The target is an NAD(P)H-flavin oxidoreductase, or possibly one domain of it. Its binding site combines a helical patch rich in aromatic and aliphatic side chains with neighbouring loops that carry several charges.

Target sequence: MRVLELAKNRKTVRKFLPDKPPKEDILKAIEAAKEAPSGMNAQPWKFVIIDDHWLKAKIREVCEEVEKKFHEKVSGELGEWLKEKGFTPEKPFLSEAPYLILVFGHTKAPYWLQSTWTAIGYLLLALEELGLGTVTYTPPNPKPVEELLNVPKDYKLQTILPVGYPADPKPKYERKKLEDVVSFNGF

Starting 90-residue minibinder: SMTYNEEVKHLLSLLIRYLERTEREDPSASEEIEPILEILRKGKADEKVTLSSLLSELGEYEDNEYAQTVMRFLFYLEEYLERNGIEPDR

Here is the predicted structure of the unmutated complex.
Amino acid sequence: MRVLELAKNRKTVRKFLPDKPPKEDILKAIEAAKEAPSGMNAQPWKFVIIDDHWLKAKIREVCEEVEKKFHEKVSGELGEWLKEKGFTPEKPFLSEAPYLILVFGHTKAPYWLQSTWTAIGYLLLALEELGLGTVTYTPPNPKPVEELLNVPKDYKLQTILPVGYPADPKPKYERKKLEDVVSFNGF
Amino acid sequence: SMTYNEEVKHLLSLLIRYLERTEREDPSASEEIEPILEILRKGKADEKVTLSSLLSELGEYEDNEYAQTVMRFLFYLEEYLERNGIEPDR
Repeated sequence: MRVLELAKNRKTVRKFLPDKPPKEDILKAIEAAKEAPSGMNAQPWKFVIIDDHWLKAKIREVCEEVEKKFHEKVSGELGEWLKEKGFTPEKPFLSEAPYLILVFGHTKAPYWLQSTWTAIGYLLLALEELGLGTVTYTPPNPKPVEELLNVPKDYKLQTILPVGYPADPKPKYERKKLEDVVSFNGF
Repeated sequence: SMTYNEEVKHLLSLLIRYLERTEREDPSASEEIEPILEILRKGKADEKVTLSSLLSELGEYEDNEYAQTVMRFLFYLEEYLERNGIEPDR
């Protein structure tokens, strides 16, 4: 089953080759995502594709400032723990990926959150089929990005997807066994 | 190289100390902090605590700023454990 193979192979990718995929492949992935079911058929999603180098750098800067403020807030032992575990405010994938796809939900629509993330799920599998890697990155505070892009108040940033040809050697992590997540006729 | 349980317990110790200090410095926050401390202390005492069980209990306090900070660290730890292939013991 093709969908099962894509789901098994898909992993989080935070490092990318410099080669820029064709814009047509990004659009094809979104073509699949927009076919997701939604509450009341509201289709409450908006996709913003960014390939401009300056704008990717600005988005990175804005996101890193939000991350830095959080790291400063928790200074001391927790701040040292973040450094020790290799967590820094830096998000190089936001400028190093050839594309960013920003996904917004229209907050006035019924079931907008569930619908938007269903479409994101479709997007992740479509990107995998096209040989493209990604990660779902959501900054702690999405508002500075929303302000940067003049996003209408009824839309809320759900995730930023850096997209490119994968160069991340880390393996996919194990998933629970099917029997551990399935029950028949009861929980 | 620490195990899953050691990593969780270590972070819980740090979070408990952080919240205890925060409460000492601002006693008016005690009403918001103490329910979160109770969850963390219970988790630290539990031989088989998991990130999943902690996140489930903290979910009842999703509007609490201290719960939000704690959950964010639990997500950081989850990412670290995933990157390094560190899984719960059976």

All structures and binding effects here are model predictions, and experiments might show something different.

The binder meets the site mainly with its first and fourth helices. Each variant is built on the reference, the best design so far, and compared with it. Edited positions are always the binder's, while residues written like W81 are the target's unless marked otherwise.

The first variant combines L to A at position 14, Y to V at 76 and L to H at 77. All three original residues pack on the target's W81, and the tyrosine also touches L82 and F87 and hydrogen-bonds to E67. The predicted effect is negative. Alanine no longer reaches W81, and valine gives up E67 and L82, so the smaller side chains probably leave the patch underfilled.

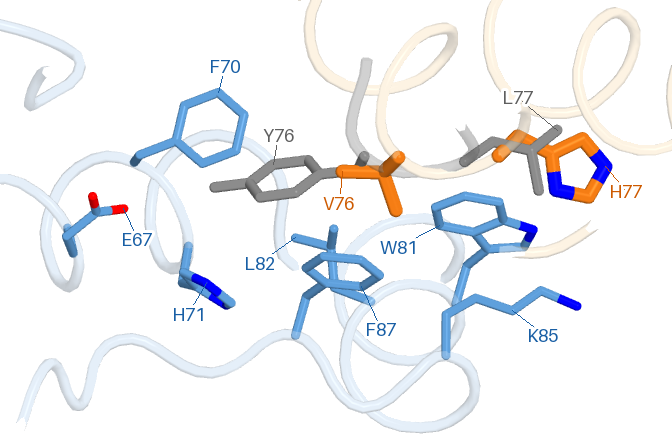
Y to V at 76 and L to H at 77 near the target's E67, W81 and F87, with old side chains gray, new ones orange and target residues blue. Only one of the repeated predictions is pictured each time, with dashes for its possible hydrogen bonds; a bond that most other predictions lack is treated as absent in the text.

Next come F to M at position 73 and L to A at 77. The phenylalanine sits among F70, V74, L78, W81 and L82, and the leucine lies against W81. Predicted affinity is higher, and this becomes the reference. Methionine keeps those contacts except V74, alanine still touches W81, and binder residues Y18 and T69 gain hydrogen bonds to the target's K73. A flexible chain and a smaller neighbour may let the helix settle more closely.

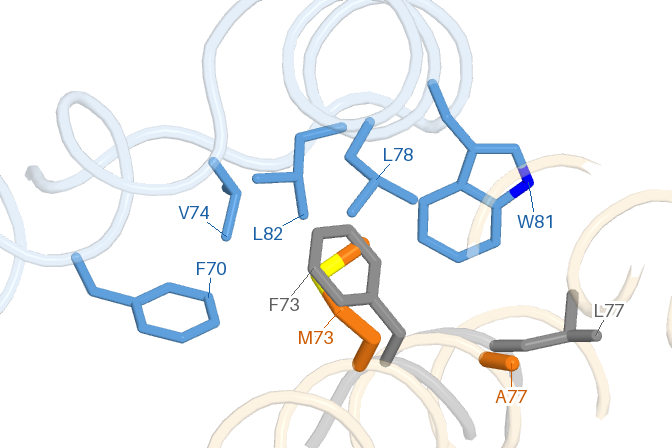
F to M at 73 and L to A at 77 with the target's F70, L78, W81 and L82.

E to Y at position 7 is paired with T to W at 69. The glutamate forms a salt bridge with K85, while the threonine touches F70 and hydrogen-bonds to K73. The result is a large predicted loss. No reliable complex emerges, so crowding by tryptophan and loss of the charge pair are only guesses at the cause.

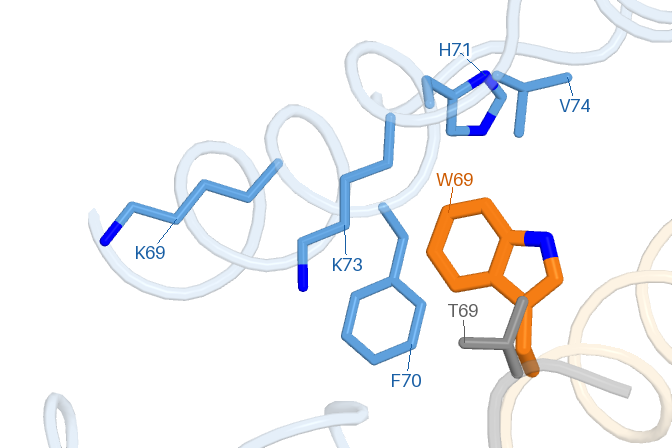
T to W at 69 beside the target's F70, K73 and V74.

Another variant makes Y to W at position 18, R to Y at 72 and R to E at 83. The tyrosine contacts V74, L78 and the K73 backbone. Arginine 72 of the binder rests on F70 and P140, and its arginine 83 touches Y173 near the positive K170. This set is predicted to strengthen binding and is carried forward. Tryptophan retains V74 and L78. The new tyrosine packs on F70, P139 and P140 and hydrogen-bonds to E67 and the T138 backbone, while glutamate pairs with R14 and K170. Better packing and relief of repulsion could both contribute.

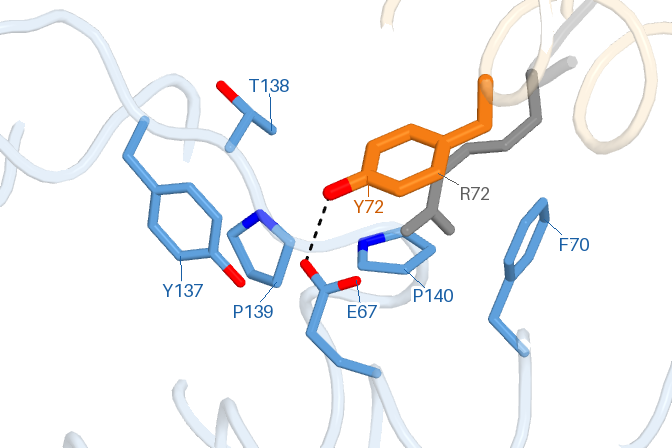
R to Y at 72 among the target's E67, F70, T138, P139 and P140.

Y to R at position 72 and E to R at 83 undo two of those edits, alongside M to L at 73, where methionine touches F70, L78, W81 and L82. Predicted affinity is lower. Position 72 loses E67, position 83 loses its salt bridges, and leucine misses W81. This fits the previous explanation without separating the causes.

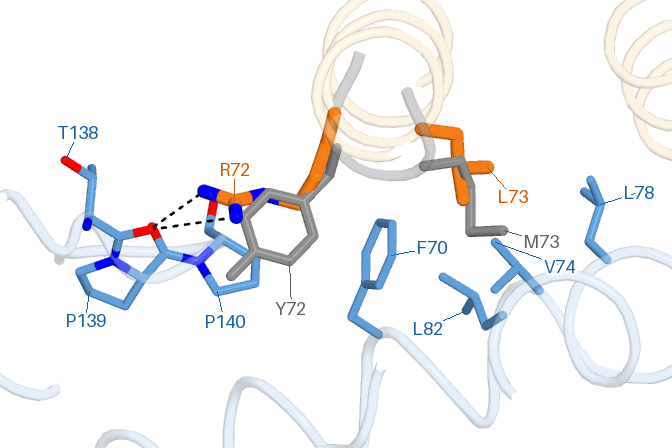
Y to R at 72 and M to L at 73 near the target's F70, L78 and P140.

Now take E to D at position 7, Y to D at 76 and E to I at 87. Position 7 pairs with K85, and 87 sits near the like-charged E174. The tyrosine hydrogen-bonds to E67 and H71 and packs on F70, W81, L82 and F87. The predicted effect is strongly negative, with no dependable binding pose. A carboxylate in the tyrosine's largely nonpolar surroundings is a plausible culprit.

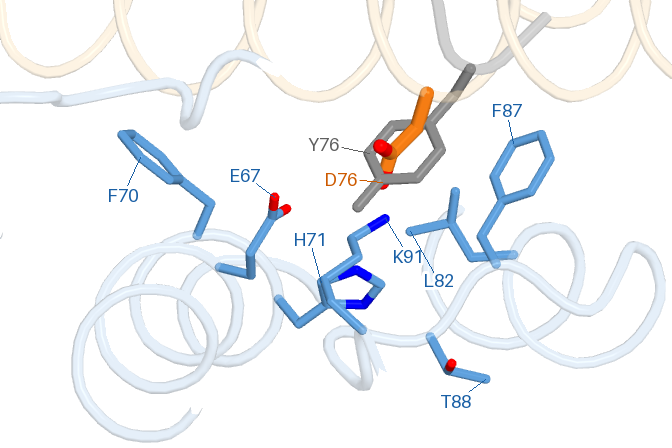
Y to D at 76 with the target's E67, F70, H71, L82 and F87.

On the first helix, a variant makes E to L at position 7, R to E at 17 and W to Q at 18. The originals pair with K85, pair with E77, and cover V74 and L78, respectively. Predicted affinity is much lower. Leucine only grazes W81, glutamate faces the negative E77, and glutamine keeps just L78. Attraction turning into repulsion probably compounds the lost packing.

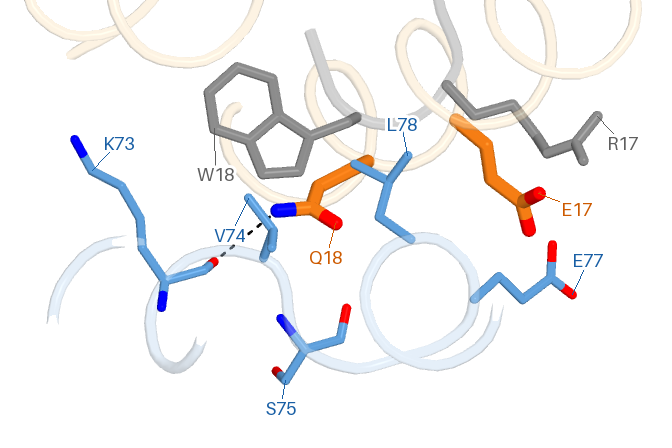
W to Q at 18 and R to E at 17 near the target's V74, E77 and L78.

The next edits are E to Q at position 79, Y to D at 80 and E to K at 82. Position 79 touches F87, 80 touches K85 and F87, and 82 lies on Y173 with a backbone hydrogen bond. Predicted binding is essentially unchanged, so the reference stays. The packing persists and aspartate pairs with K85, perhaps offsetting lost polar contacts, including the bridge from position 83 to R14.

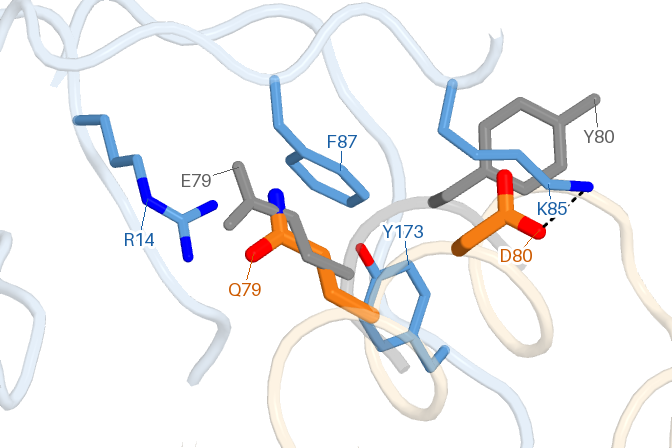
Y to D at 80 and E to Q at 79 beside the target's R14, K85 and F87.

W to M at position 18, Y to V at 76 and Y to F at 80 alter the rings that sit on V74 and L78, between E67 and W81, and against K85 and F87. A large predicted loss follows, and the model cannot place the binder confidently. Valine at 76 also appears in the first variant, which makes it a suspect, though neither case tests it alone.

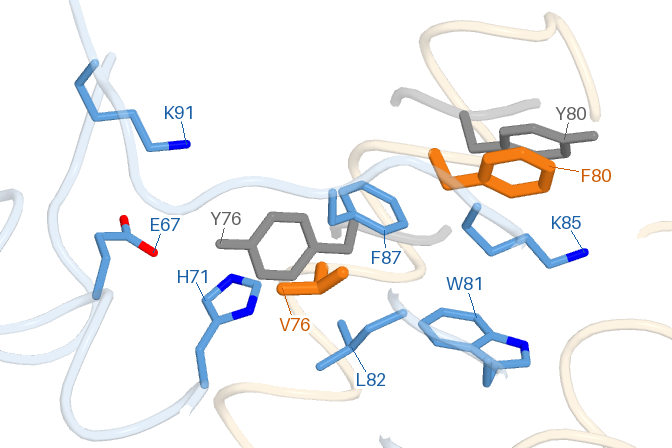
Y to V at 76 and Y to F at 80 with the target's E67, W81, K85 and F87.

Consider E to Y at position 7, L to Q at 15 and A to E at 77, replacing residues that contact K85, L78 and W81, respectively. These are predicted to weaken binding sharply. Tyrosine packs on W81 and K85 without a salt bridge, glutamine stays on L78, and glutamate hardly reaches W81 or L82. Positions 73 and 76 also lose W81, suggesting that polar groups unsettle the hydrophobic centre.

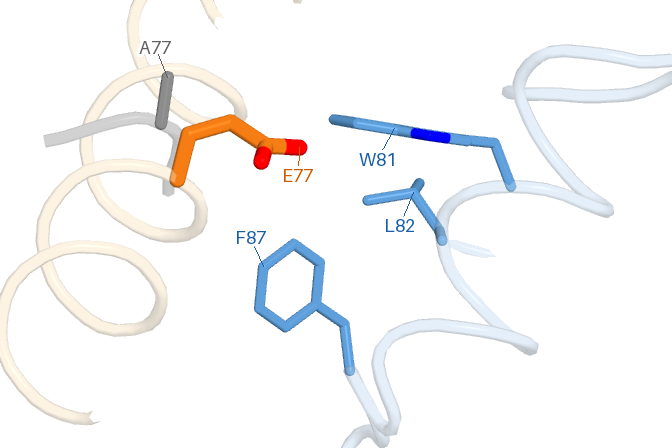
A to E at 77 near the target's W81, L82 and F87.

Y to F at position 72 comes with E to G at 79 and E to D at 82. The tyrosine hydrogen-bonds to E67 and T138, and the glutamates touch F87 and Y173. The predicted effect is negative. Phenylalanine keeps F70 and the prolines but forms no hydrogen bonds, glycine loses contact, and aspartate only brushes Y173. The missing hydroxyl may matter, as may glycine's tendency to destabilize helices.

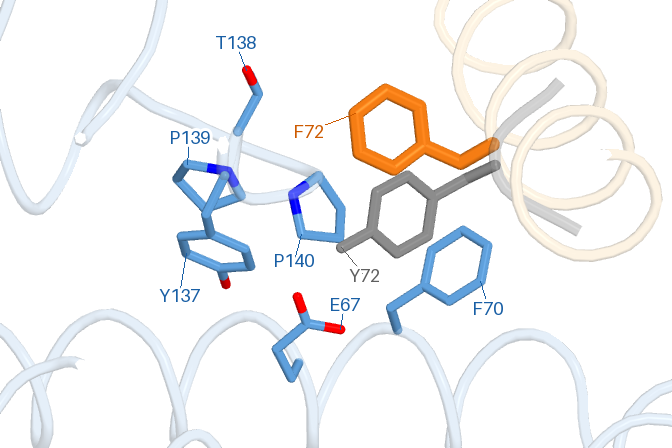
Y to F at 72 among the target's E67, F70, T138 and P140.

M to L at position 73 and Y to G at 76 change residues that share F70, W81 and L82. Predicted affinity is lower here. Leucine holds only L78 and L82, and glycine has just a faint contact with F87, probably leaving a gap where the ring sat.

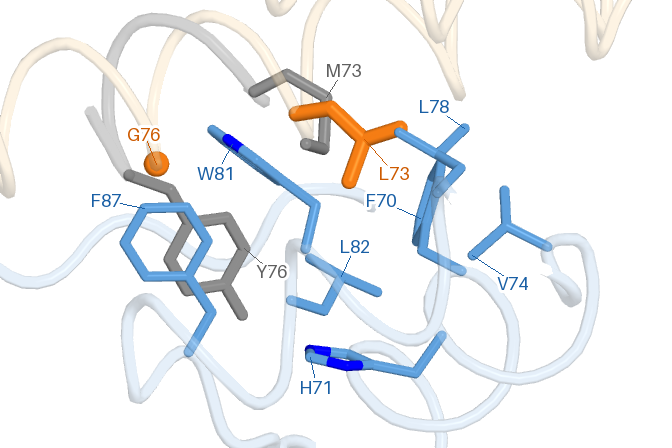
M to L at 73 and Y to G at 76 with the target's F70, W81, L82 and F87.

Then come L to F at position 11, E to K at 79 and E to K at 82, whose original residues touch W81, F87 and Y173. This gives a predicted loss. Those contacts survive, but the lysine at 79 sits near the positive R14, and position 7 loses its bridge to K85. Lysine at 82 was tolerated in an earlier combination, so repulsion at 79 or extra bulk at 11 seems likelier.

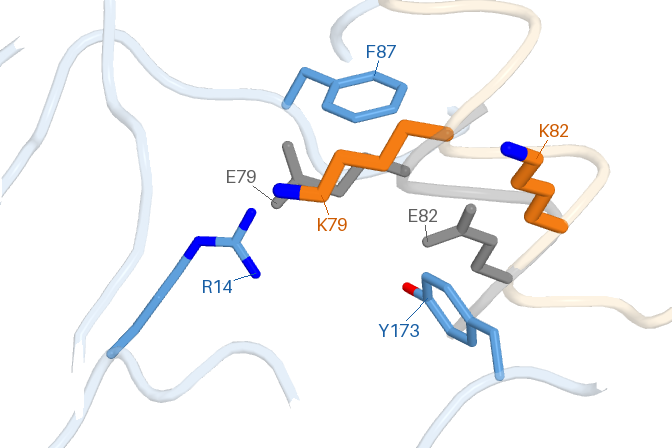
E to K at 79 and 82 near the target's R14, F87 and Y173.

E to P at position 7 and L to Y at 14 replace the partner of K85 and a leucine on E77, L78 and W81. The pair is predicted to weaken binding. Tyrosine keeps the leucine's contacts, whereas proline forfeits the salt bridge and could distort the helix.

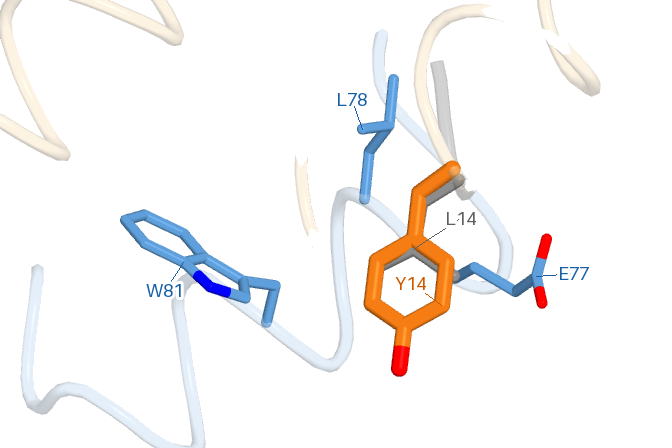
L to Y at 14 against the target's E77, L78 and W81.

In the binder's loops, a variant makes E to P at position 62, G to N at 85 and E to P at 87. Position 62 has no stable contact, 85 grazes Y173, and 87 lies near E174. There is no clear predicted change, and the edits are dropped. The like-charge pairing with E174 disappears, but the new residues touch the target lightly at most, which may explain the flat result.

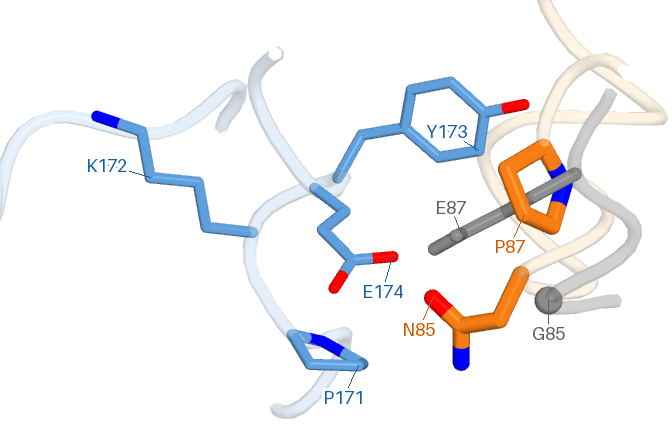
E to P at 87 and G to N at 85 beside the target's P171, Y173 and E174.

E to R at position 7, R to Q at 17 and E to A at 82 replace the partners of K85, E77 and Y173. The predicted effect is negative. Arginine now faces the positive K85, glutamine scarcely meets E77, and alanine still packs on Y173. Losing the first helix's salt bridges is the likely cost.

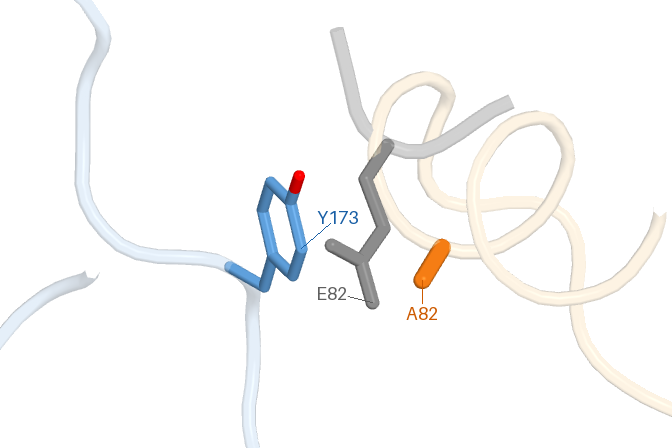
E to A at 82 next to the target's Y173.

Another combination is L to R at position 15, E to I at 62 and E to R at 82. The leucine packs on L78, position 62 makes no lasting contact, and 82 rests on Y173. Predicted affinity is far lower, and no trustworthy pose is found. Putting a charge against L78 could be responsible, though there are no contacts to confirm it.

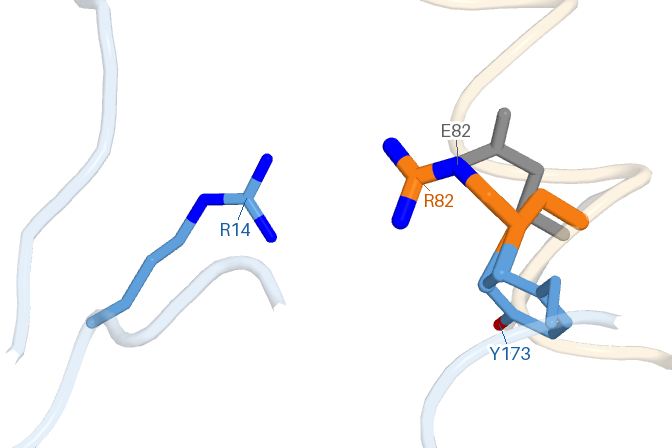
E to R at 82 near the target's R14 and Y173.

E to D at position 83 is joined by G to Q at 85 and E to V at 87. Position 83 bridges to R14 and K170, the glycine grazes Y173, and 87 sits near E174. The outcome is a predicted gain, making this the reference. Aspartate keeps only the K170 bridge, glutamine packs on P171, and valine packs on Y173 and E174. Since removing the charge at 87 brought no gain in the proline variant, the added packing may be what helps.

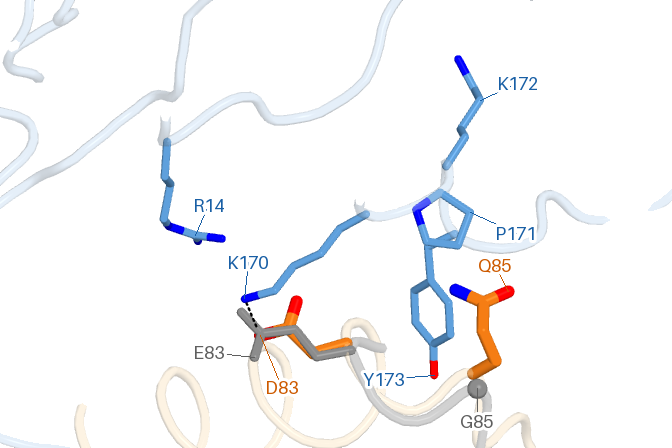
E to D at 83 and G to Q at 85 with the target's K170, P171 and Y173.

That variant is the best overall, with a confidently modelled interface and much higher predicted affinity than the start. It carries W18, Y72, M73, A77, D83, Q85 and V87 as its new binder residues.

Final sequence: SMTYNEEVKHLLSLLIRWLERTEREDPSASEEIEPILEILRKGKADEKVTLSSLLSELGEYEDNEYAQTVMYMLFYAEEYLEDNQIVPDR

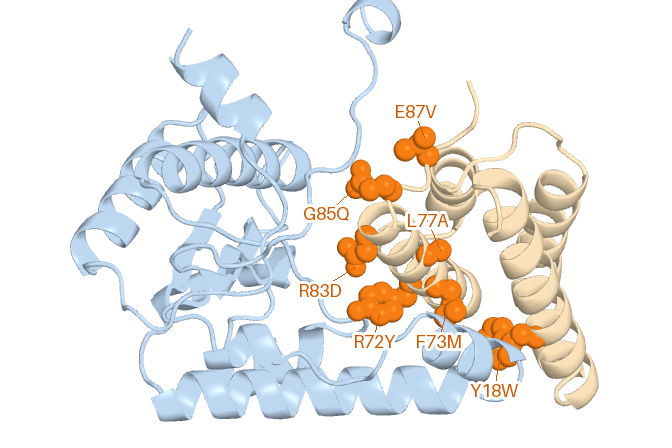
The final complex, with the target pale blue, the binder pale orange and side chains that differ from the start as orange spheres.

Because every variant combines edits, the lessons are patterns rather than isolated effects. The predictions favor nonpolar cover for the target's F70, L78, W81 and L82: leucines at binder positions 11, 14 and 15, tryptophan at 18, methionine at 73 and a small alanine at 77. They favor tyrosines at 72 and 76, whose rings pack while their hydroxyls can reach E67. Around that centre they favor complementary charges, with acids at 7, 79 and 83 facing the target's K85, R14 and K170, and arginine at 17 facing E77. Uncharged side chains at 85 and 87 can extend the packing along P171 to E174, while 80 and 82 appear more permissive. The modelled losses argue against shrinking position 76, putting polar or charged groups at 15 or 77, adding bulk at 69, and setting like charges against the target's rim.